The target is the HupD hydrogenase related function protein.

Target sequence: MITVLGIGNILLSDEGLGVRTVEELQRRYEFPENVKVLDGGTLGIDLLYHIEGTEKLLIIDAVLGGKKPGTFYKIKNENVKKYFKSKVSMHELGIQEVLALLEVLEKPIKEIVVLGLEPKSLEVSTELTPEIQEKIPLLVEEALSQLKEWGVEVKEKSHEQC

Starting binder design: MSEDEKDEEEEYEELKESLKKFLERLKEAAKGKDGSKDKEEYEELIRETMKFLLRNVYFILKNASEELKKLVKEIFSYVDIIRKKRKKR

Co-folded model of the target and the binder:
Amino acid sequence: MITVLGIGNILLSDEGLGVRTVEELQRRYEFPENVKVLDGGTLGIDLLYHIEGTEKLLIIDAVLGGKKPGTFYKIKNENVKKYFKSKVSMHELGIQEVLALLEVLEKPIKEIVVLGLEPKSLEVSTELTPEIQEKIPLLVEEALSQLKEWGVEVKEKSHEQC
Amino acid sequence: MSEDEKDEEEEYEELKESLKKFLERLKEAAKGKDGSKDKEEYEELIRETMKFLLRNVYFILKNASEELKKLVKEIFSYVDIIRKKRKKR
Repeated sequence: MITVLGIGNILLSDEGLGVRTVEELQRRYEFPENVKVLDGGTLGIDLLYHIEGTEKLLIIDAVLGGKKPGTFYKIKNENVKKYFKSKVSMHELGIQEVLALLEVLEKPIKEIVVLGLEPKSLEVSTELTPEIQEKIPLLVEEALSQLKEWGVEVKEKSHEQC
Repeated sequence: MSEDEKDEEEEYEELKESLKKFLERLKEAAKGKDGSKDKEEYEELIRETMKFLLRNVYFILKNASEELKKLVKEIFSYVDIIRKKRKKR
């Protein structure tokens, strides 16, 4: 079981870029049955229920790494724990707490990858900044590349209104 | 004994008591004494329980005795029972 999870608050401009990327993935592609693509911004307490049993987890998030806006990050496995330990959670029901609870339940996820961009703005807005919006296609491609590494084949959906 | 060690021991016992209270409420809900209660009331109990667990998860993990792990696992077992029952109408 493979899970792709977009997290972040779409009401705080670029903080929602993970959710926006998952929305784009869902809109453009069909995924096999062993792959879930989830908007974590709307799951709340159900997040744990949806990621339990996941073997490989791909998280898409705004990453505050102290670099220029739009900087791409890829964080793997052992570095994921370090990443979350040093970062401020940007969600009420943070993924870090869910992952910690899975450890208590003795059901840890085998492989975790975080993909993200450095945000430009975290102000109240329902829109990504133009700089981050232009980089969403990059984040989509990186997510698809990671899925391909995990043996996932996806098909692009036909567009009805293009 | 340092005051920090006494505070942690007190916090551990308060946490354990809170978990036992949630577990008892979940056990009652799972036994079906709820013919007059609606789905929203059961979801609120589950929501309160999960929020409590997530807010305290790092303390639980740090102090992960076999007793605490067992309590958390029992809570999830009863949550699962309740959700399965309430999906049937």

No binding experiment stands behind this account: the structures and the effects on binding are all computational predictions.

## L61Q/K69D

The starting design is the first template. In its helix 2, L61 lies against A100, E103 and V104 of the target; in helix 3, K69 forms a salt bridge with the target's E106. This mutant makes the first residue polar and reverses the charge of the second.

The pair is predicted to be deleterious, so the template stands. Q61 still touches A100 and V104 and hydrogen-bonds to E103 and to the backbone of A100. D69, however, now sits near E106, and repulsion between two negative charges is a likely part of the cost.

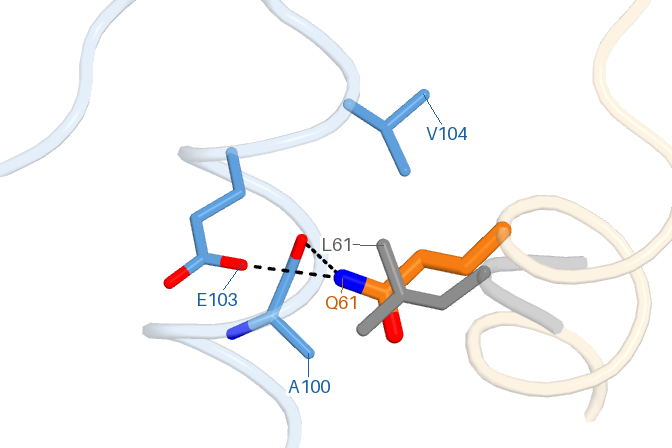
L61Q in close-up, with the old side chain gray, the new one orange and target residues A100, E103 and V104 blue. Each close-up shows one of several predicted models, with close polar atoms joined by dashes; the description keeps to bonds found in a majority of the models.

## L53Q/R83Y

L53, in helix 2, rests on the target's L101, while R83, in helix 3, pairs with D46 through a salt bridge. The mutations put a polar amide at 53 and a neutral aromatic ring at 83.

Binding is expected to suffer, and the template is kept. Q53 only grazes L101, and Y83 has no lasting contact with the target. Glutamine is probably a poorer partner than leucine for a greasy residue like L101, though the loss at 83 may matter too.

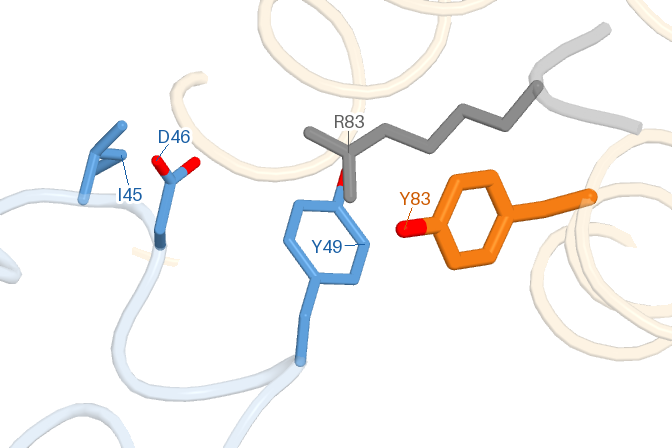
R83Y in close-up, with target residues I45, D46 and Y49.

## I46V/Y58D

Both positions are in helix 2. I46 makes no lasting contact with the target, whereas Y58 spreads over Q96, E97 and A100. I46V is a small trim; Y58D swaps a large ring for a short, negatively charged side chain.

This mutant, too, is predicted to be deleterious and is set aside. V46 is as idle as I46 was, and D58 retains only a slight touch on A100. The likeliest reason is the lost aromatic surface.

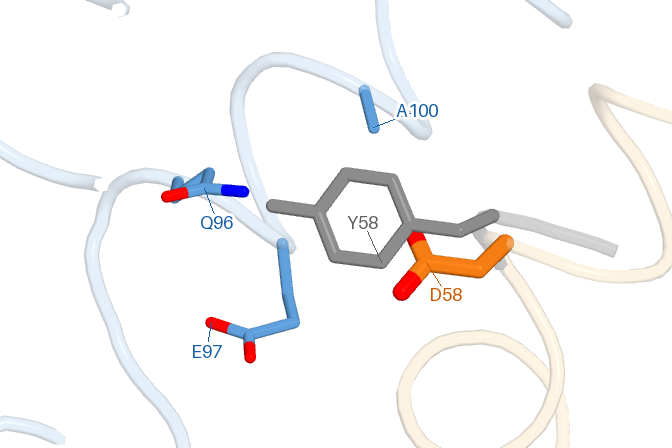
Y58D in close-up, with target residues Q96, E97 and A100.

## I60Y/K69M

I60, in helix 2, sits against the target's V104, and K69 holds its salt bridge to E106. Here 60 gains a bulky ring and 69 loses its charge.

The mutant is expected to hurt binding badly, and the template does not change. The modelled pose is too uncertain to read new contacts from, so the result can't be traced to either mutation. Tyrosine may simply be too large beside V104.

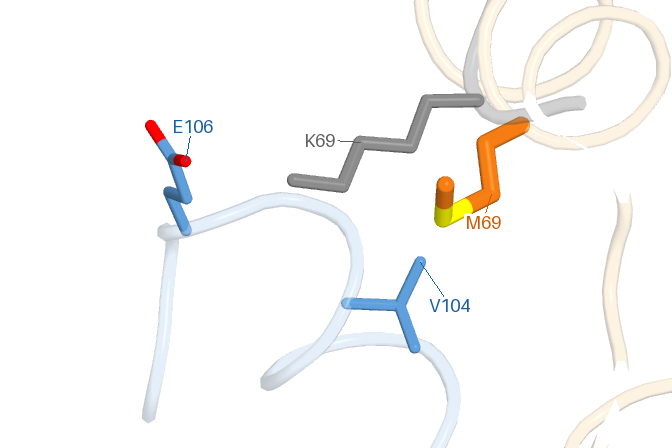
K69M in close-up, with target residues V104 and E106.

## R47W/Y58S

R47, in helix 2, lies on the target's I45. Y58 again covers Q96, E97 and A100. The mutations are a large aromatic at 47 and a very small polar residue at 58.

Predicted binding falls steeply, and neither mutation is kept. W47 still rests on I45, but S58 touches nothing steadily. Serine is probably too short to replace the tyrosine's contacts, although a contribution from W47 can't be excluded.

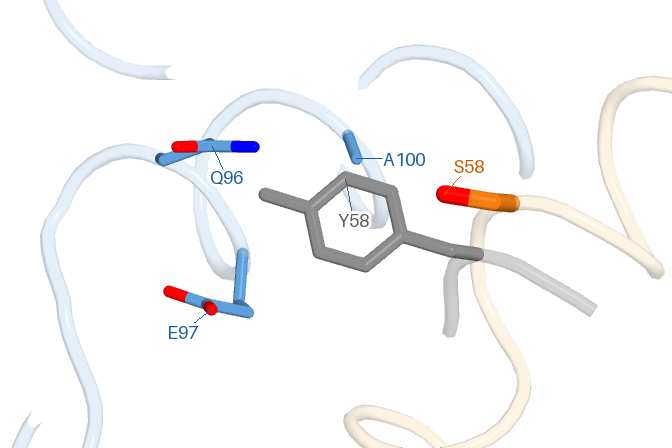
Y58S in close-up, with target residues Q96, E97 and A100.

## L53M/V57K

L53 contacts the target's L101. One helical turn on, V57 nestles against E97, A100 and L101. L53M is a modest change of shape; V57K brings a long, charged side chain.

The combination is predicted to be strongly deleterious, leaving the template in place. No reliable pose emerges, so the new contacts are unknown. A plausible reason is that a lysine charge sits poorly beside A100 and L101.

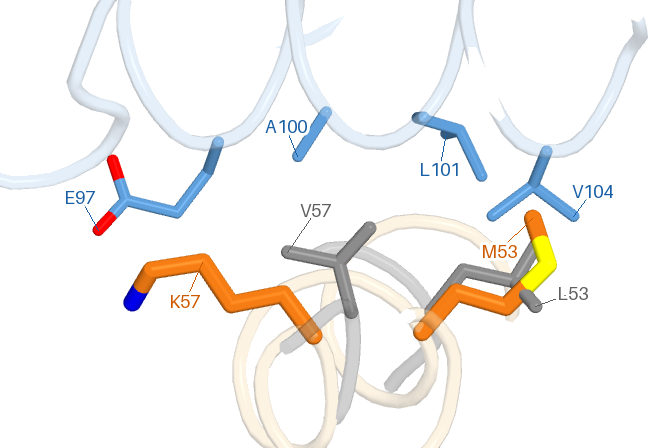
V57K and L53M laid onto the earlier design's pose, with target residues E97, A100, L101 and V104.

## Y58E/K69F

Y58 contacts Q96, E97 and A100, and K69 is salt-bridged to E106. The first becomes acidic, the second aromatic and uncharged.

A large loss of binding is predicted, and the template carries on. E58 has no stable contact with the target, while F69 turns to V104. Nearby, the binder's L61 lets go of E103. Glutamate lacks tyrosine's ring, which may explain much of the damage at 58, but F69 was not tested separately here.

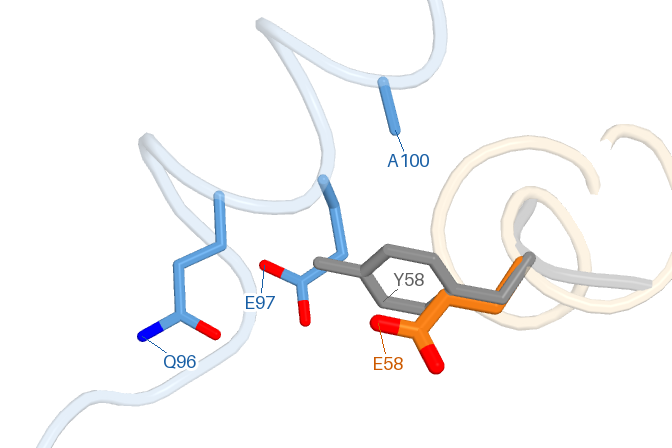
Y58E in close-up, with target residues Q96, E97 and A100.

## L53F/V72I

L53 meets the target's L101 from helix 2, and V72 meets V104 from helix 3. Both mutations stay hydrophobic but add bulk.

This mutant is expected to bind far less well, so the template remains. Its pose can't be trusted, and the contacts therefore offer no explanation. Crowding is one possibility, since both new side chains are larger.

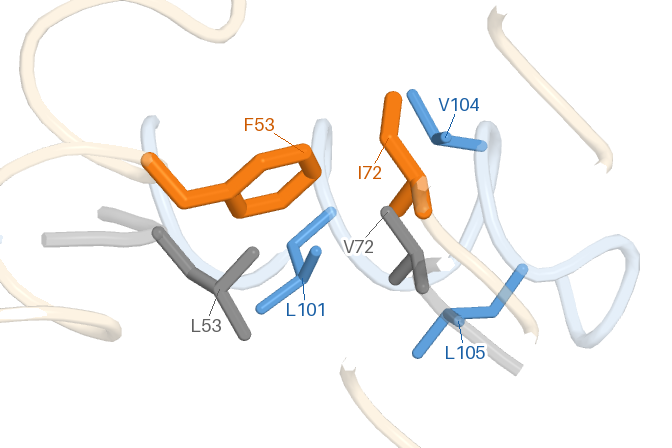
V72I and L53F in close-up, with target residues L101, V104 and L105.

## Y58S/L61V/R83M

Y58 lies over Q96, E97 and A100; L61 touches A100, E103 and V104; R83 is salt-bridged to D46. The three mutations shorten the first two side chains and remove the charge from the third.

Together they are predicted to be highly deleterious, and none is adopted. S58 makes no steady contact, V61 keeps only A100, and M83 shifts to the target's Y49. The smaller side chains probably leave much of the surface uncovered, but the shares can't be separated.

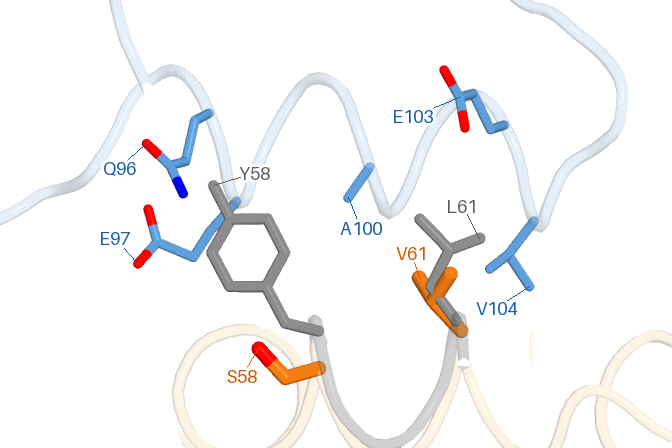
L61V and Y58S in close-up, with target residues Q96, E97, A100, E103 and V104.

## F76Y/V79L

F76, in helix 3, sits among the target's L48, L101 and L105. V79, one turn further, has no lasting contact. The first mutation adds a hydroxyl to the ring; the second lengthens an aliphatic side chain.

The pair is predicted to be beneficial, and both mutations enter the template. Y76 keeps L48 and L105, gives up L101, and gains Y49 and E52, with a hydrogen bond to E52. L79 just reaches Y49, and the binder's M50 picks up L48. Tyrosine likely helps by keeping the aromatic ring while offering E52 a polar partner.

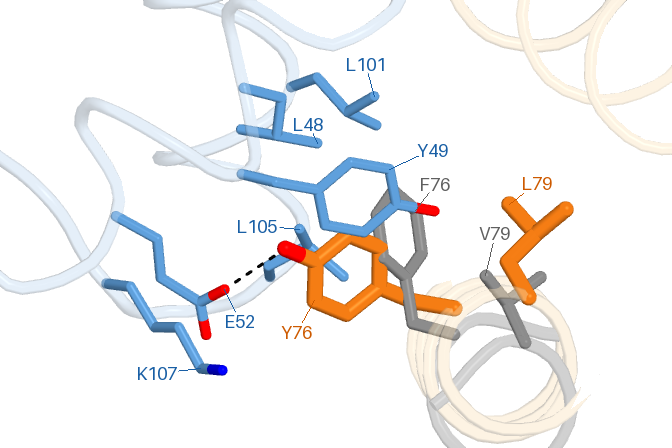
F76Y and V79L in close-up, with target residues L48, Y49, E52, L101, L105 and K107.

## V57M/V72W/L79W

In the new template, V57 still fits against E97, A100 and L101, V72 against V104, and L79 lightly against Y49. All three now become larger, two of them tryptophan.

Predicted binding drops sharply, so the template is retained. The model settles on no dependable pose, and the contacts can't say which mutation is to blame. The added bulk may be more than this closely packed surface can take.

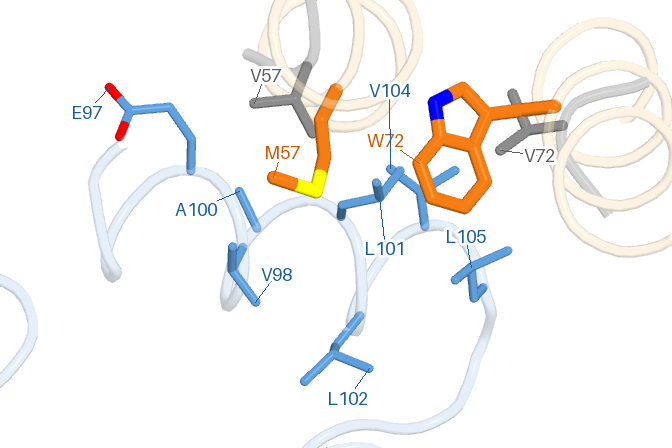
V57M and V72W laid onto the earlier design's pose, with target residues E97, V98, A100, L101, L102, V104 and L105.

## L61K/L79A

L61 currently touches A100 and V104, and L79 brushes Y49. The mutations give 61 a positive charge and cut 79 back to a methyl group.

The net effect is predicted to be neutral, and the template is not updated. K61 holds on to A100 and V104 and adds a salt bridge with the target's E103; A79 touches nothing steadily. Lysine's long chain and opposite charge probably suit this edge, where leucine does about as well.

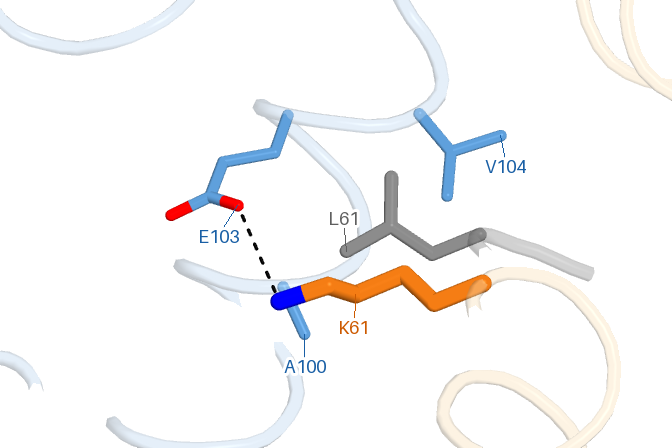
L61K in close-up, with target residues A100, E103 and V104.

## L54I/R83Q

L54, in helix 2, reaches L93, E97, V98 and L101 of the target. R83 combines its salt bridge to D46 with contact to Y49. The mutations alter the shape of one hydrophobic side chain and neutralize the other residue.

The mutant is expected to hurt, and the template survives. I54 keeps L93 and E97 but loses V98 and L101, while Q83 keeps only Y49. Losing the opposite charge to D46 may contribute, alongside the poorer fit at 54.

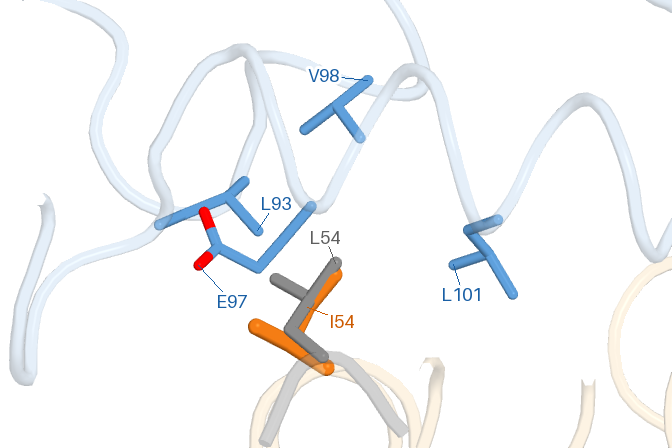
L54I in close-up, with target residues L93, E97, V98 and L101.

## M50L/A64L/R83Y

M50 touches I45 and L48, A64 sits in a loop without lasting contact, and R83 engages D46 and Y49. The mutations are leucine at 50 and 64, and tyrosine at 83.

No real change in binding is predicted, and the template goes forward unaltered. L50 keeps I45 but loses L48, L64 skims V104, and Y83 stays against D46 and Y49. The binder's K69 also settles on E106. Tyrosine's size may partly make up for the missing charge at 83.

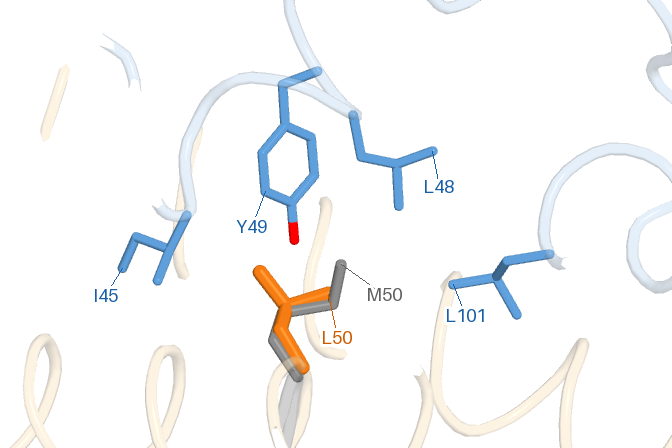
M50L in close-up, with target residues I45, L48, Y49 and L101.

## S36A/F52Y/K69F

S36 and F52, both in helix 2, have no steady contact with the target, and K69 now touches V104 and E106 only lightly. The mutations remove one hydroxyl, add another, and replace the lysine with an aromatic.

The outcome is predicted to be neutral, so the template is unchanged. A36 and Y52 remain away from the target, while F69 lies against V104. Hydrophobic contact there may offset the lost attraction to E106.

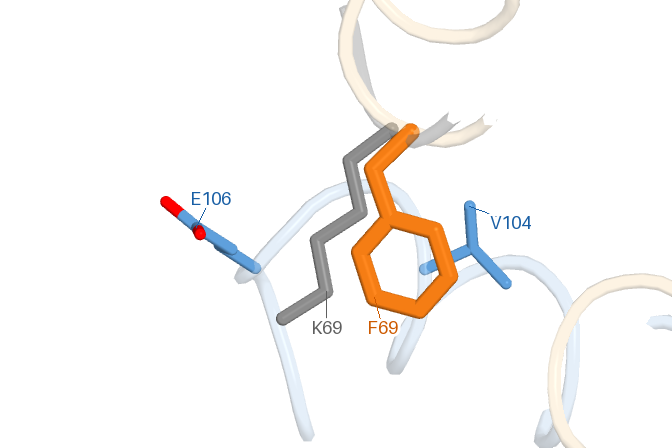
K69F in close-up, with target residues V104 and E106.

## I46R/K51R/D80K

I46 skims the target's I45, K51 lightly touches I45, E92 and L93, and D80, in helix 3, just meets Y49. The mutations place arginine at 46 and 51 and turn the acid at 80 into a base.

The trio is predicted to be beneficial, and all three mutations join the template. The binder's R46 forms a salt bridge with the target's D46 and a hydrogen bond to Y49. K80 rests on Y49 and salt-bridges E52, despite lying near the like-charged K107. R51 only skims L93, and R83 gains a hydrogen bond to H50. New positive charges facing D46 and E52 are the likely source of the gain.

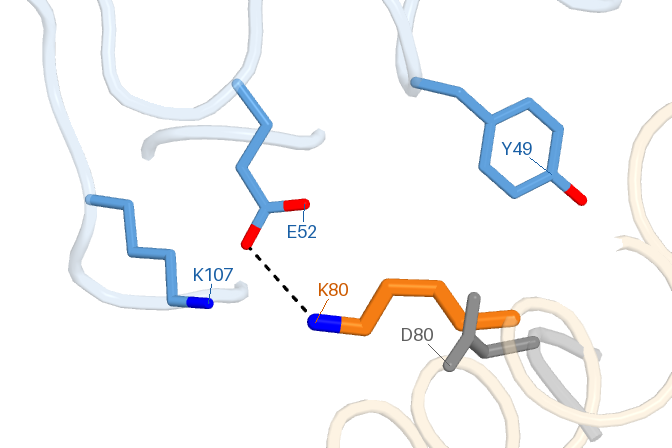
D80K in close-up, with target residues Y49, E52 and K107.

## R55V/L61R

R55, in helix 2, lies along the target's L93, and L61 contacts E103 and V104. One mutation removes a charge, the other introduces one.

Predicted binding is essentially level, and the template is left alone. V55 stays on L93. R61 touches A100, E103 and V104 and salt-bridges E103, while Y58 gains a hydrogen bond to E97. Against that, R83 loses its salt bridge to D46, which may cancel the gains.

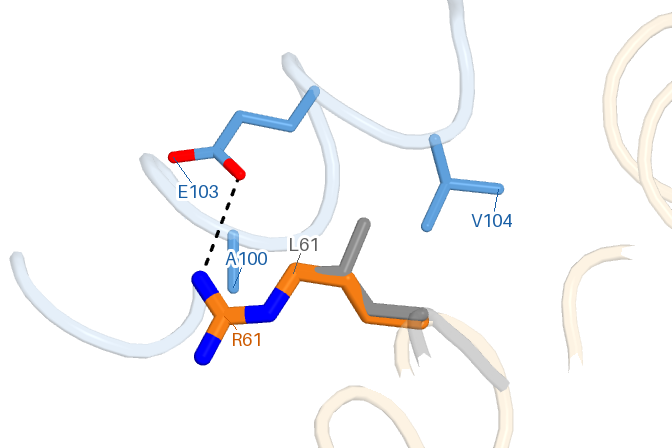
L61R in close-up, with target residues A100, E103 and V104.

## R55F/V57E

R55 lies on L93, and V57 sits against E97, A100 and L101. The mutations put an aromatic ring at 55 and a negative charge at 57.

The mutant is predicted to be severely deleterious, and it is not adopted. F55 finds no stable contact. E57 still touches its three neighbors, but its charge now faces that of E97, a probable source of repulsion. Y58 also loses E97 and A100, and R46 its hydrogen bond to Y49.

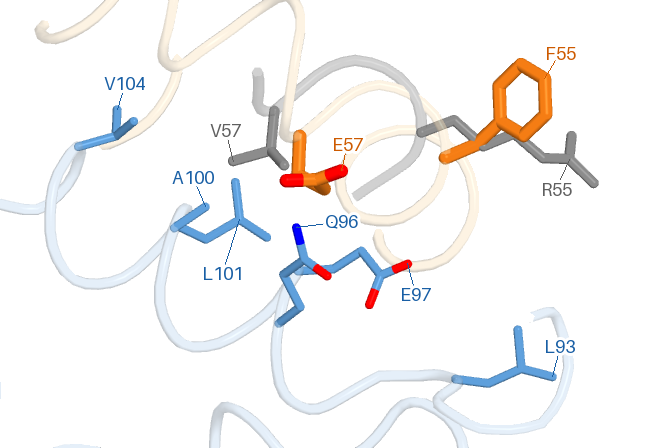
V57E and R55F in close-up, with target residues L93, Q96, E97, A100, L101 and V104.

## The best design

The best design is therefore the template carrying F76Y/V79L and I46R/K51R/D80K, predicted to be a large improvement on the starting design.

Final binder design: MSEDEKDEEEEYEELKESLKKFLERLKEAAKGKDGSKDKEEYEELRRETMRFLLRNVYFILKNASEELKKLVKEIYSYLKIIRKKRKKR

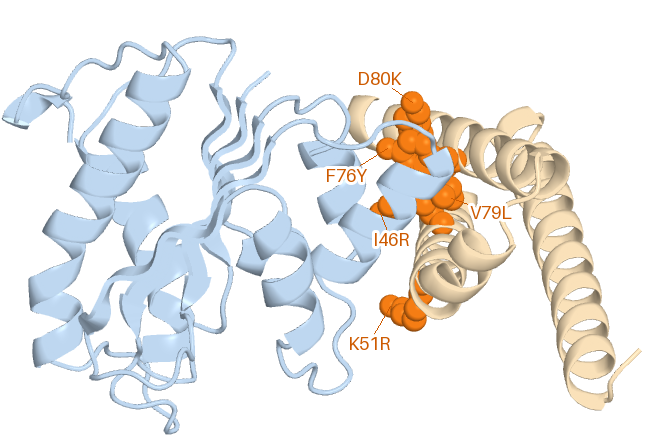
The whole final complex, with the target pale blue, the binder pale orange and the side chains that differ from the start shown as orange spheres.

## What this target wants from a binder

The predictions favor a hydrophobic stripe along helix 2, facing the target's helix from Q96 to L105. L53, L54 and V57 fill it, and every substitution tried at these positions appears in a losing mutant, whether polar, charged or merely reshaped. V72, from helix 3, looks similarly sensitive to added size. Because all these mutations came with partners, the cost of each remains uncertain.

Position 58 favors tyrosine: aspartate, glutamate and serine all lose its broad contact and all appear in losing mutants. Position 76 also favors tyrosine, which combines contact with L48 and L105 with a hydrogen bond to E52.

Around the rim, positive charge suits the target's acids: R46 and R83 near D46, K80 near E52, and K69 and K73 near E106. Some of these sites are forgiving. Position 61 accepts leucine, lysine or arginine at similar predicted strength, and 69 and 83 each tolerate an aromatic in one neutral mutant, though not in every combination.

What to avoid is negative charge near E97 or E106, small polar residues in place of Y58, and extra bulk within the hydrophobic stripe.